Q: The target is the acyl-CoA thioesterase-like N-terminal HotDog domain-containing protein from Pseudorhodoferax sp. Leaf274.

Target sequence: MVAGFAESAATLHLIEAIGGAKFPKCIDFSIDYLRSGRPEDTYASCEIVRLGARVALVQVRCWQGKGPDQPITVARGNFLLTEANP

Starting nanobody, numbered sequentially along the chain: EVQLQASGGGFVQPGGSLRLSCAASGAISRPLIMGWFRQAPGKEREFVSAIRAVGGTRHYYADSVKGRFTISRDNSKNTVYLQMNSLRAEDTATYYCAWLGRLTSGTLVLYWGQGTQVTVSS

A model of the two together, with the target as the first chain:
């Protein structure tokens, strides 16, 4: 169930952060699974390392009850910023 | 504690319709964006749709579902919906909702619910 979790978190974080008419589409994404995730609340921090006109570089740290210093997943990826359509 | 429950899945013939719901049990202090993802067996999880909760309503759709799926929310409830029309066999998947909210501490929290199965077959 944790497959794609970090990418999904990055997608939603980026949509929230850019706020505009653009939509991120994943170009590439590298994920390190540090621990098995549990079916419980998941916390995430998303750092936009680079926000260009057409490409964003994002880092994601995901954790559960042990805090951000004990992540279950760390990930990094590039996203193409495309026009969002209704 | 907050839990998300996706519901409304089922068995449907091609061309049919289903409406998925995603509700939070408990309070999410400040929902910012809500989304739907899906995963078919043996495939990676795929973005389906998202809706922003703040700054005016914006809707996002994957190219594969544009024109067939509609995301909406009930502003008086912590509920987001996905209306799926003109369903196809390739829409068969477990559908998951995810909510991004902000706690009063300022921490962003991603809530990830149990999925609901959608099966489109003759």
């Amino acid at each position: 169930m944790v497959a794609g979790f970090a990418e999904s978190a990055a997608t939603l974080h980026l949509i929230e952060a850019i706020g505009g008419a653009k939509f991120p589409k994943c170009i590439d994404f590298s994920i390190d699974y540090l621990r098995s995730g549990r079916p419980e609340d998941t916390y995430a921090s998303c750092e936009i390392v680079r926000l260009g006109a057409r490409v964003a570089l994002v880092q994601v740290r995901c954790w559960q009850g042990k805090g951000p210093d004990q992540p279950i997943t760390v990930a990094r990826g590039n996203f193409l910023l495309t026009e969002a359509n209704p | 504690e907050v839990q998300l429950q996706a519901s409304g899945g089922g068995f449907v013939q091609p061309g049919g319709s289903l409406r998925l719901s995603c509700a939070a049990s408990g309070a999410i202090s400040r929902p910012l964006i809500m989304g739907w993802f899906r995963q078919a067996p043996g495939k990676e999880r795929e973005f389906v749709s998202a809706i922003r909760a703040v700054g005016g309503t914006r809707h996002y759709y994957a190219d594969s579902v544009k024109g067939r799926f509609t995301i909406s929310r009930d502003n008086s409830k912590n509920t987001v919906y996905l209306q799926m029309n003109s369903l196809r066999a390739e829409d068969t998947a477990t559908y998951y909702c995810a909510w991004l909210g902000r706690l009063t501490s300022g921490t962003l929290v991603l809530y990830w619910g149990q999925g609901t199965q959608v099966t489109v077959s003759s």

A: Every structure and binding outcome here is computed rather than measured.

Q: How would I33Y in the nanobody change its interaction with the target?

A: It is predicted to weaken it greatly, so the starting design remains the reference. The binder's I33, in CDR1, rests against L12, I15 and E16 on a target helix. With tyrosine there, the binder cannot be placed reliably. The ring may be too bulky for that spot, though no contacts are available to confirm it.

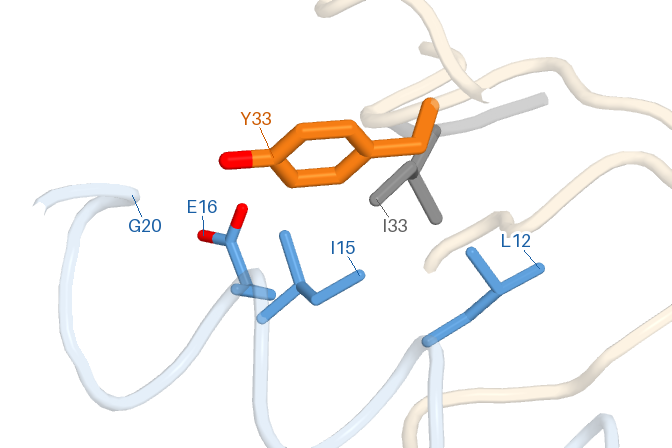
I33Y beside target L12, I15, E16 and G20, with the old side chain gray, the new one orange and target residues blue. Dashes in these pictures mark polar contacts in a single prediction; a bond that most other predictions lack is treated as absent in the text.

Q: R52H/L100V: keep or toss, binding-wise?

A: Toss; predicted binding worsens. The binder's R52, in CDR2, grazes target I15, E16 and G19, while its L100, in CDR3, lies against target H13 and E16. Both swaps shorten the side chain, and histidine gives up most of the positive charge. The mutant has no dependable modelled position, and either swap could be responsible.

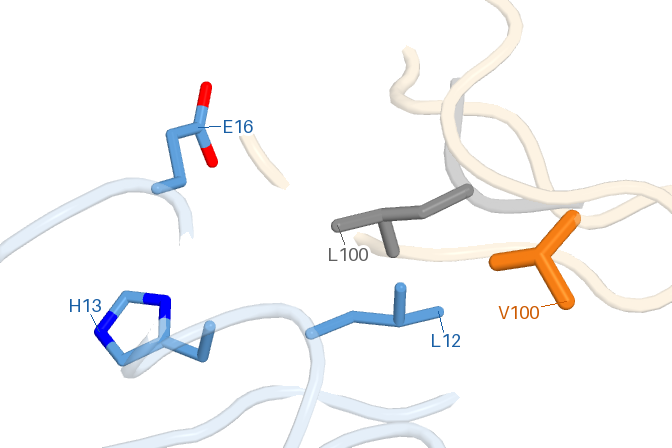
L100V with target L12, H13 and E16.

Q: Suppose L110T were introduced. What would happen to binding?

A: It is predicted to improve, and this mutant becomes the reference. In CDR3, leucine touches target F5, A9 and L12. Threonine keeps F5 and A9, and its backbone hydrogen-bonds to that of target A44, in a strand. Binder L100 also gains target L12 and binder W112 gains target T42, while binder Y96 leaves target M1. A smaller side chain may let the loop settle between helix and strand.

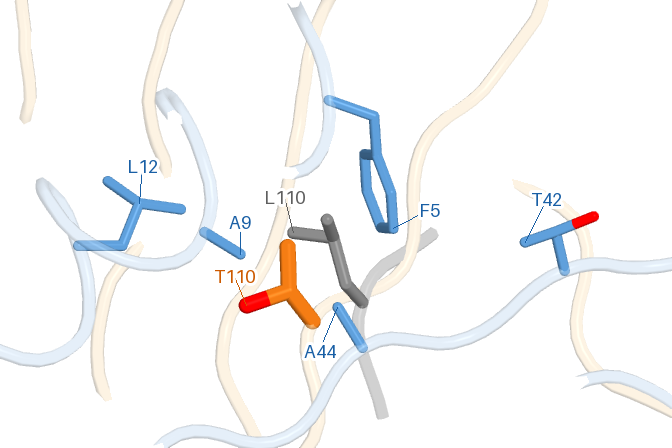
L110T with target F5, A9, L12, T42 and A44.

Q: How would R52Y/T110I change the interaction?

A: It would weaken it sharply, by prediction. Binder R52 now forms a salt bridge with target E16, which tyrosine trades for packing and a hydrogen bond to the backbone of target I15. Isoleucine at 110 keeps the bond to target A44 but reaches L12 and H13, while binder I33 and L100 lose L12. Lost charge pairing and crowding are both plausible causes.

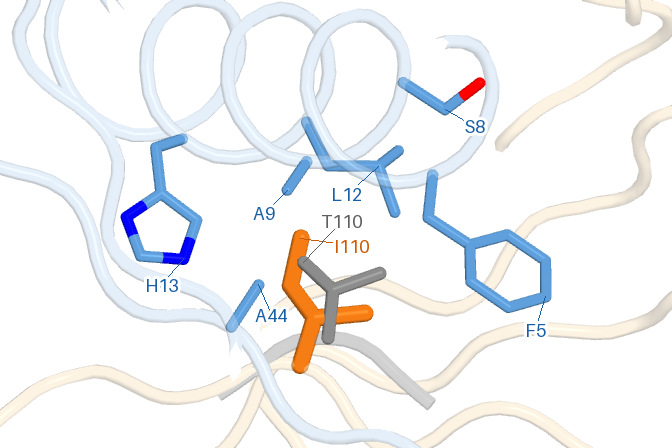
T110I among target F5, S8, A9, L12, H13 and A44.

Q: L108Q/T110L: keep or toss?

A: Toss; binding is expected to worsen. Glutamine at CDR3 position 108 stays against target H13 and adds a hydrogen bond to it through the backbone. Leucine at 110 returns to target L12 and retains the A44 bond, but binder I33 loses target L12 and binder W112 loses target T42. The added hydrogen bond apparently cannot offset the other changes.

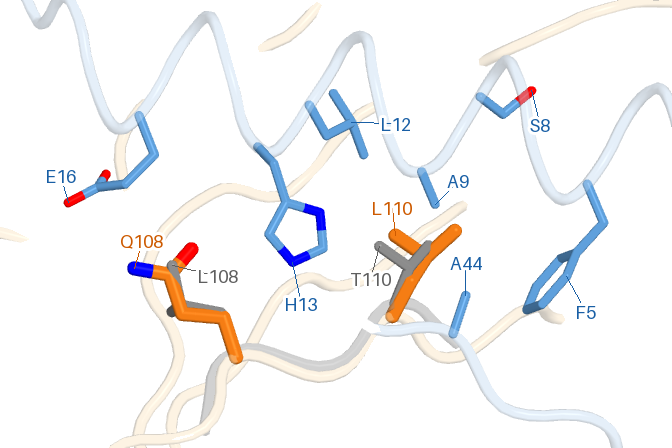
L108Q/T110L with target residues including A9, L12, H13 and A44.

Q: Suppose the binder carried L100T/Y111F. What would happen?

A: Modelled binding would weaken. Binder L100 sits against target L12 and E16, whereas the shorter, more polar threonine only brushes L12 and H13. At CDR3 position 111, phenylalanine preserves the contact with target Y43. That points toward position 100, although this pair alone cannot rule out a cost from the missing hydroxyl.

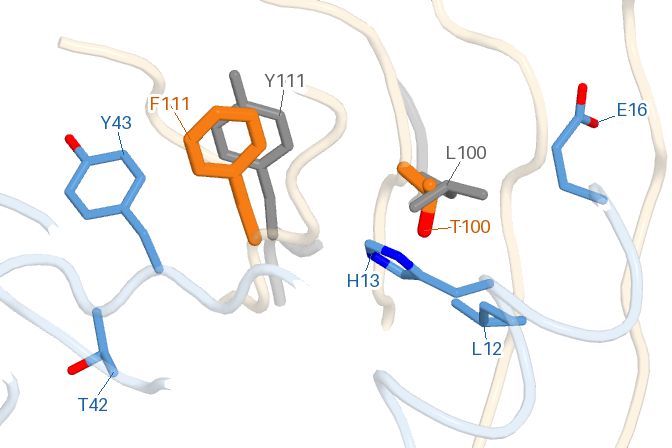
L100T/Y111F with target L12, H13, E16, T42 and Y43.

Q: How would I33V/L103R affect the interaction?

A: It is predicted to strengthen it, and both swaps join the reference. Valine at 33 covers target L12, I15 and E16 as isoleucine does, with less bulk. In CDR3, L103 has no lasting contact, while arginine just reaches target W63. Binder R52 adds packing on target I15 and a hydrogen bond to the E16 backbone, and binder E1 moves from the similarly charged target D41 to Y43. This mutant does not separate the two swaps' contributions.

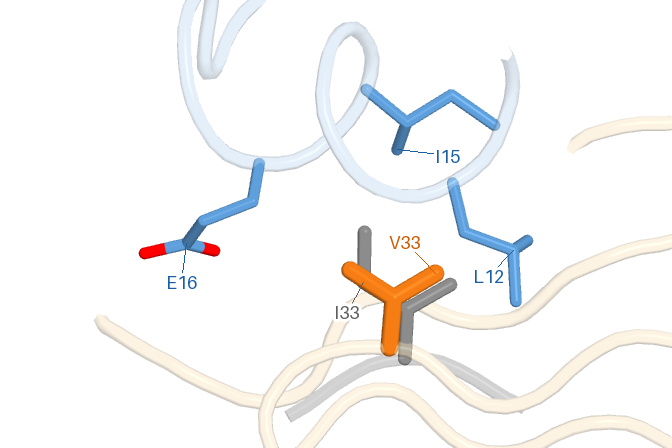
I33V with target L12, I15 and E16.

Q: T107E: keep or toss, binding-wise?

A: Either. Predicted binding is about the same, and the reference retains threonine. This CDR3 residue has no stable target contact, and glutamate only skims target S45 and W63, neither of which offers a complementary charge.

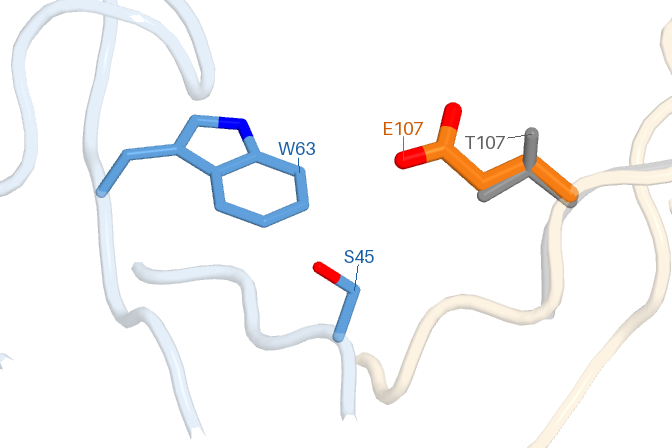
T107E with target S45 and W63.

Q: Suppose L100P/Y111W were introduced. How would binding respond?

A: It is expected to weaken greatly. Proline at 100 still touches target L12 and E16, plus H13, but tryptophan at 111 loses target Y43, as does binder E1. Target E16 loses its packing with binder L32 and its salt bridge with binder R52. New contacts from binder E44 and Y60 to target G4 and A84, respectively, do not compensate. Proline's constrained backbone may shift how the binder sits.

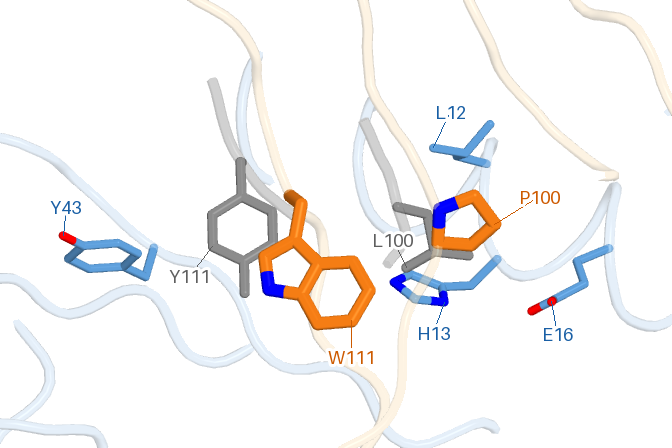
L100P/Y111W with target L12, H13, E16 and Y43.

Q: How would R103Y/T110I change the interaction?

A: The prediction is a much weaker one. Tyrosine at 103 gives up the light touch on target W63. Isoleucine at 110 loses target F5 and the A44 backbone bond, and takes up L12 as binder L100 leaves it. Binder E1 returns from target Y43 toward D41. Isoleucine is branched like threonine, so branching alone seems insufficient, though the swap at 103 clouds the comparison.

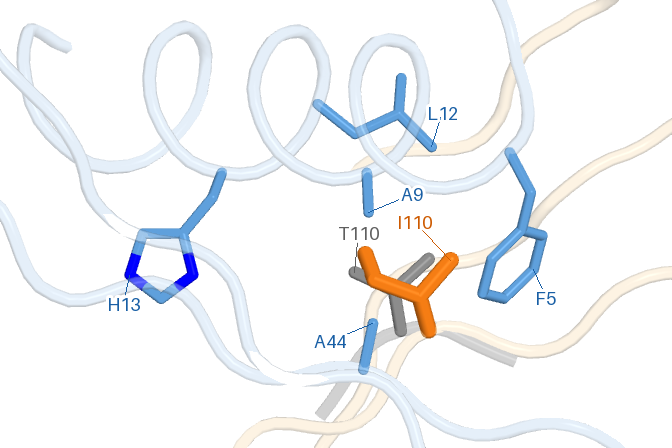
T110I with target F5, A9, L12, H13 and A44.

Q: L100T alone: keep or toss?

A: Toss; computed binding worsens. Leucine's packing against target L12 and E16 again gives way to glancing contact with L12 and H13, and binder E1 loses target Y43. With the swap isolated, it appears that position 100 needs leucine's nonpolar reach to cover the helix.

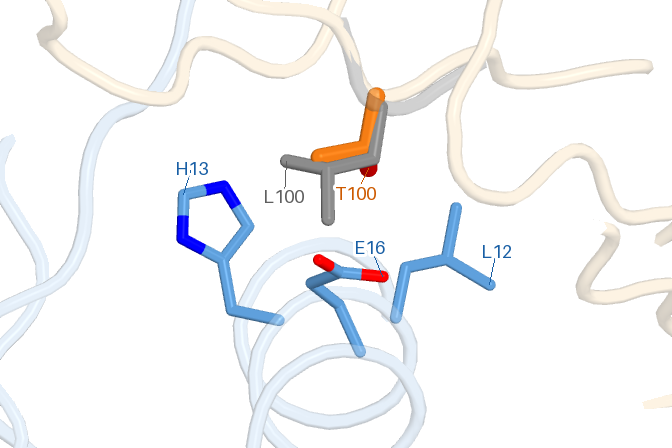
L100T with target L12, H13 and E16.

Q: Suppose T104P were introduced. What would happen to binding?

A: Probably little change, according to the prediction, so the reference stays. Neither residue holds a target contact at this CDR3 position, which may be why even proline is tolerated.

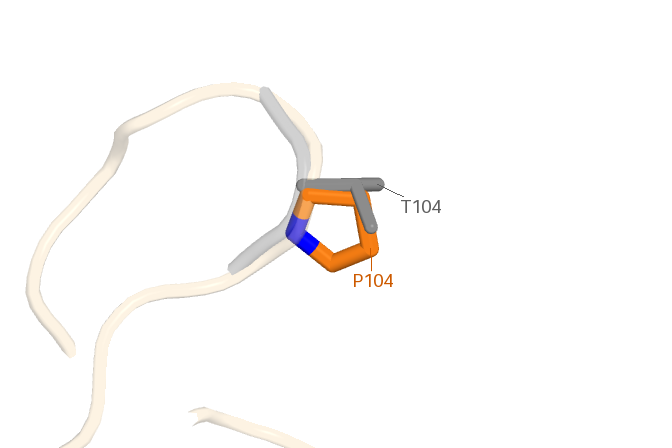
T104P, with no target residue near enough to draw.

Q: How would T110L alone change the interaction?

A: It is predicted to weaken it. Leucine touches target S8, A9 and L12 instead of F5 and A9, and binder L100 loses target L12. The backbone bond to target A44 survives, so that bond alone cannot explain threonine's advantage. Side-chain fit seems the likelier reason.

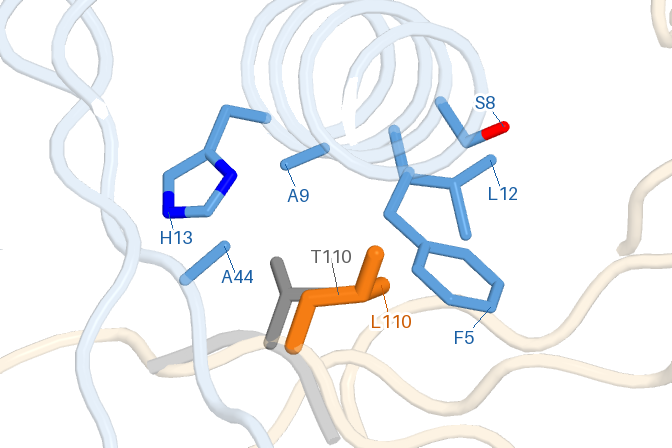
T110L with target F5, S8, A9, L12, H13 and A44.

Q: R58H/V109A: keep or toss?

A: Toss; modelled binding declines. Binder R58, in CDR2, lies along target loop residues G20 and A21 and hydrogen-bonds to the G20 backbone. Histidine keeps only the G20 packing. In CDR3, trimming V109 to alanine retains target W63 but loses Y43. Both shorter side chains surrender contacts, so either could matter.

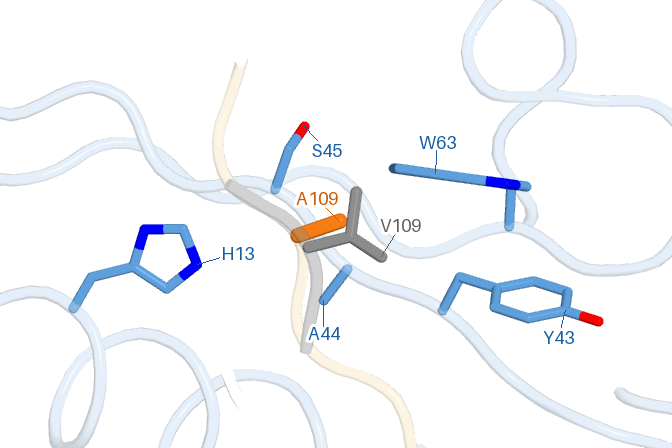
V109A with target H13, Y43, A44, S45 and W63.

Q: Suppose Y111W came by itself. What would happen?

A: Binding is expected to weaken. Tryptophan still meets target Y43, while binder R58 loses target A21. The larger ring may nudge the binder, but the contacts explain little. The drop is smaller than with L100P/Y111W, suggesting that proline adds harm there.

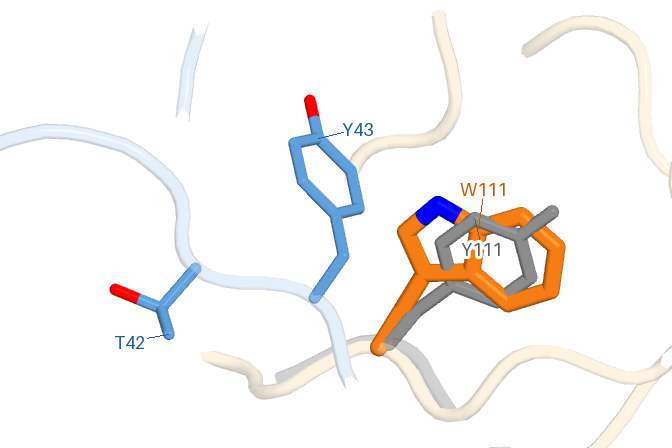
Y111W with target T42 and Y43.

Q: How would R103L/T110L alter the interaction?

A: It would weaken it greatly in the prediction. Leucine at 110 adds target L12 and keeps the A44 bond, while leucine at 103 loses the brush with target W63. Binder E1 again leaves target Y43 for the vicinity of D41. Since T110L alone costs less, R103 appears to help despite its slight contact, perhaps through its charge.

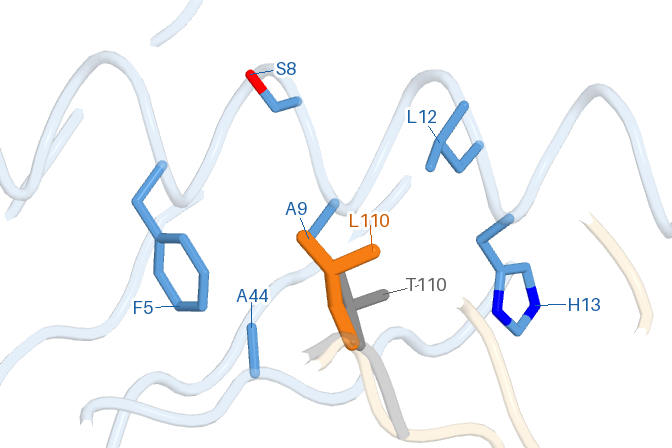
T110L beside target F5, S8, A9, L12, H13 and A44.

Q: R30I/G101I: keep or toss, binding-wise?

A: Keep; predicted binding improves, making this the reference. Neither position 30 in CDR1 nor 101 in CDR3 holds a target contact before or after, though binder W112 regains target T42. Direct contacts do not explain the gain. Replacing glycine might steady CDR3, but neither swap can be credited separately.

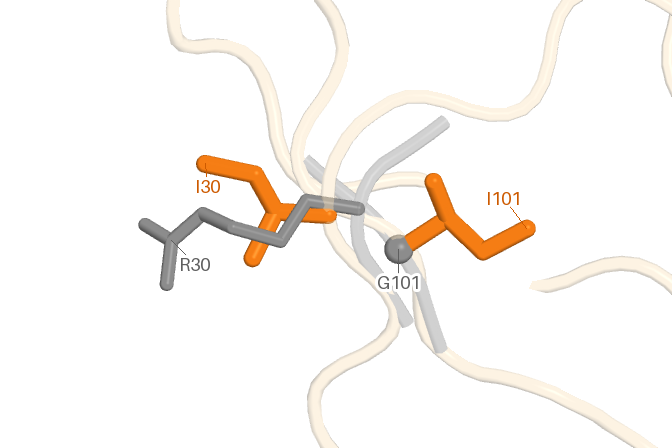
R30I/G101I, with no target residue near enough to draw.

Q: Suppose T110L/Y111L were introduced. What would happen to binding?

A: It is predicted to fall steeply. Leucine at 110 spreads from target A9 onto F5, S8 and L12, keeping the A44 bond, and leucine at 111 still touches target Y43. Binder L100 and V109 even gain target H13 and Y43, respectively. More contact need not mean better fit: extra bulk at 110 and loss of the aromatic ring at 111 may both cost something.

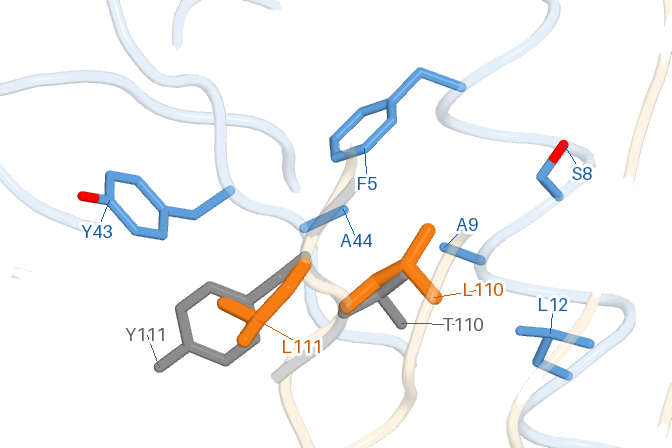
T110L/Y111L with target F5, S8, A9, L12, Y43 and A44.

Q: How would R52K/T110Y change the interaction?

A: It is expected to weaken it severely. Lysine at 52 keeps packing on target E16 and bonding to its backbone, but loses the salt bridge and the contacts with I15 and G19. Tyrosine at 110 keeps the A44 bond and presses onto target L12 and A44, while binder L100 and L108 lose target L12 and H13, respectively. The ring may crowd the helix, and lysine may be a poor substitute for arginine's broad hydrogen-bonding group.

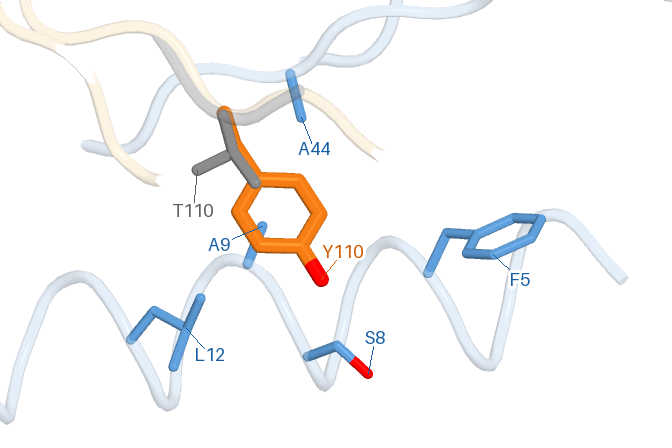
T110Y with target F5, S8, A9, L12 and A44.

Q: Which design comes out best overall?

A: The one carrying R30I/I33V/G101I/L103R/L110T, predicted to bind far better than the start, with a confidently modelled interface.

Its sequence: EVQLQASGGGFVQPGGSLRLSCAASGAISIPLVMGWFRQAPGKEREFVSAIRAVGGTRHYYADSVKGRFTISRDNSKNTVYLQMNSLRAEDTATYYCAWLIRRTSGTLVTYWGQGTQVTVSS

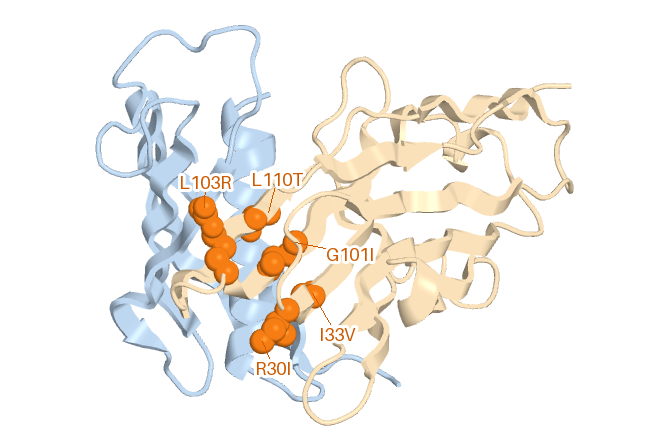
The final complex, with the target pale blue, the binder pale orange and side chains that differ from the start as orange spheres.

Q: What does this target want from a binder?

A: The predictions favor moderately sized nonpolar side chains, binder V33 and L100, against the target helix bearing L12, I15 and E16. They favor arginine at binder 52, pairing with target E16, and at 58, reaching the target G20 backbone, though that evidence comes from paired swaps. Along the target strand, they favor compact threonine at binder 110, backbone-bonded to target A44, and tyrosine at 111 against target Y43. Binder framework residues F37, F47, Y60 and W112 supply surrounding aromatic contacts, with no swaps to test them.

Away from the main contacts, binder R103 and the I30/I101 pair appear helpful, while 104 and 107 tolerate the swaps tried. The predictions disfavor tyrosine at 33, shorter residues or proline at 100, larger residues at 110 and tryptophan at 111.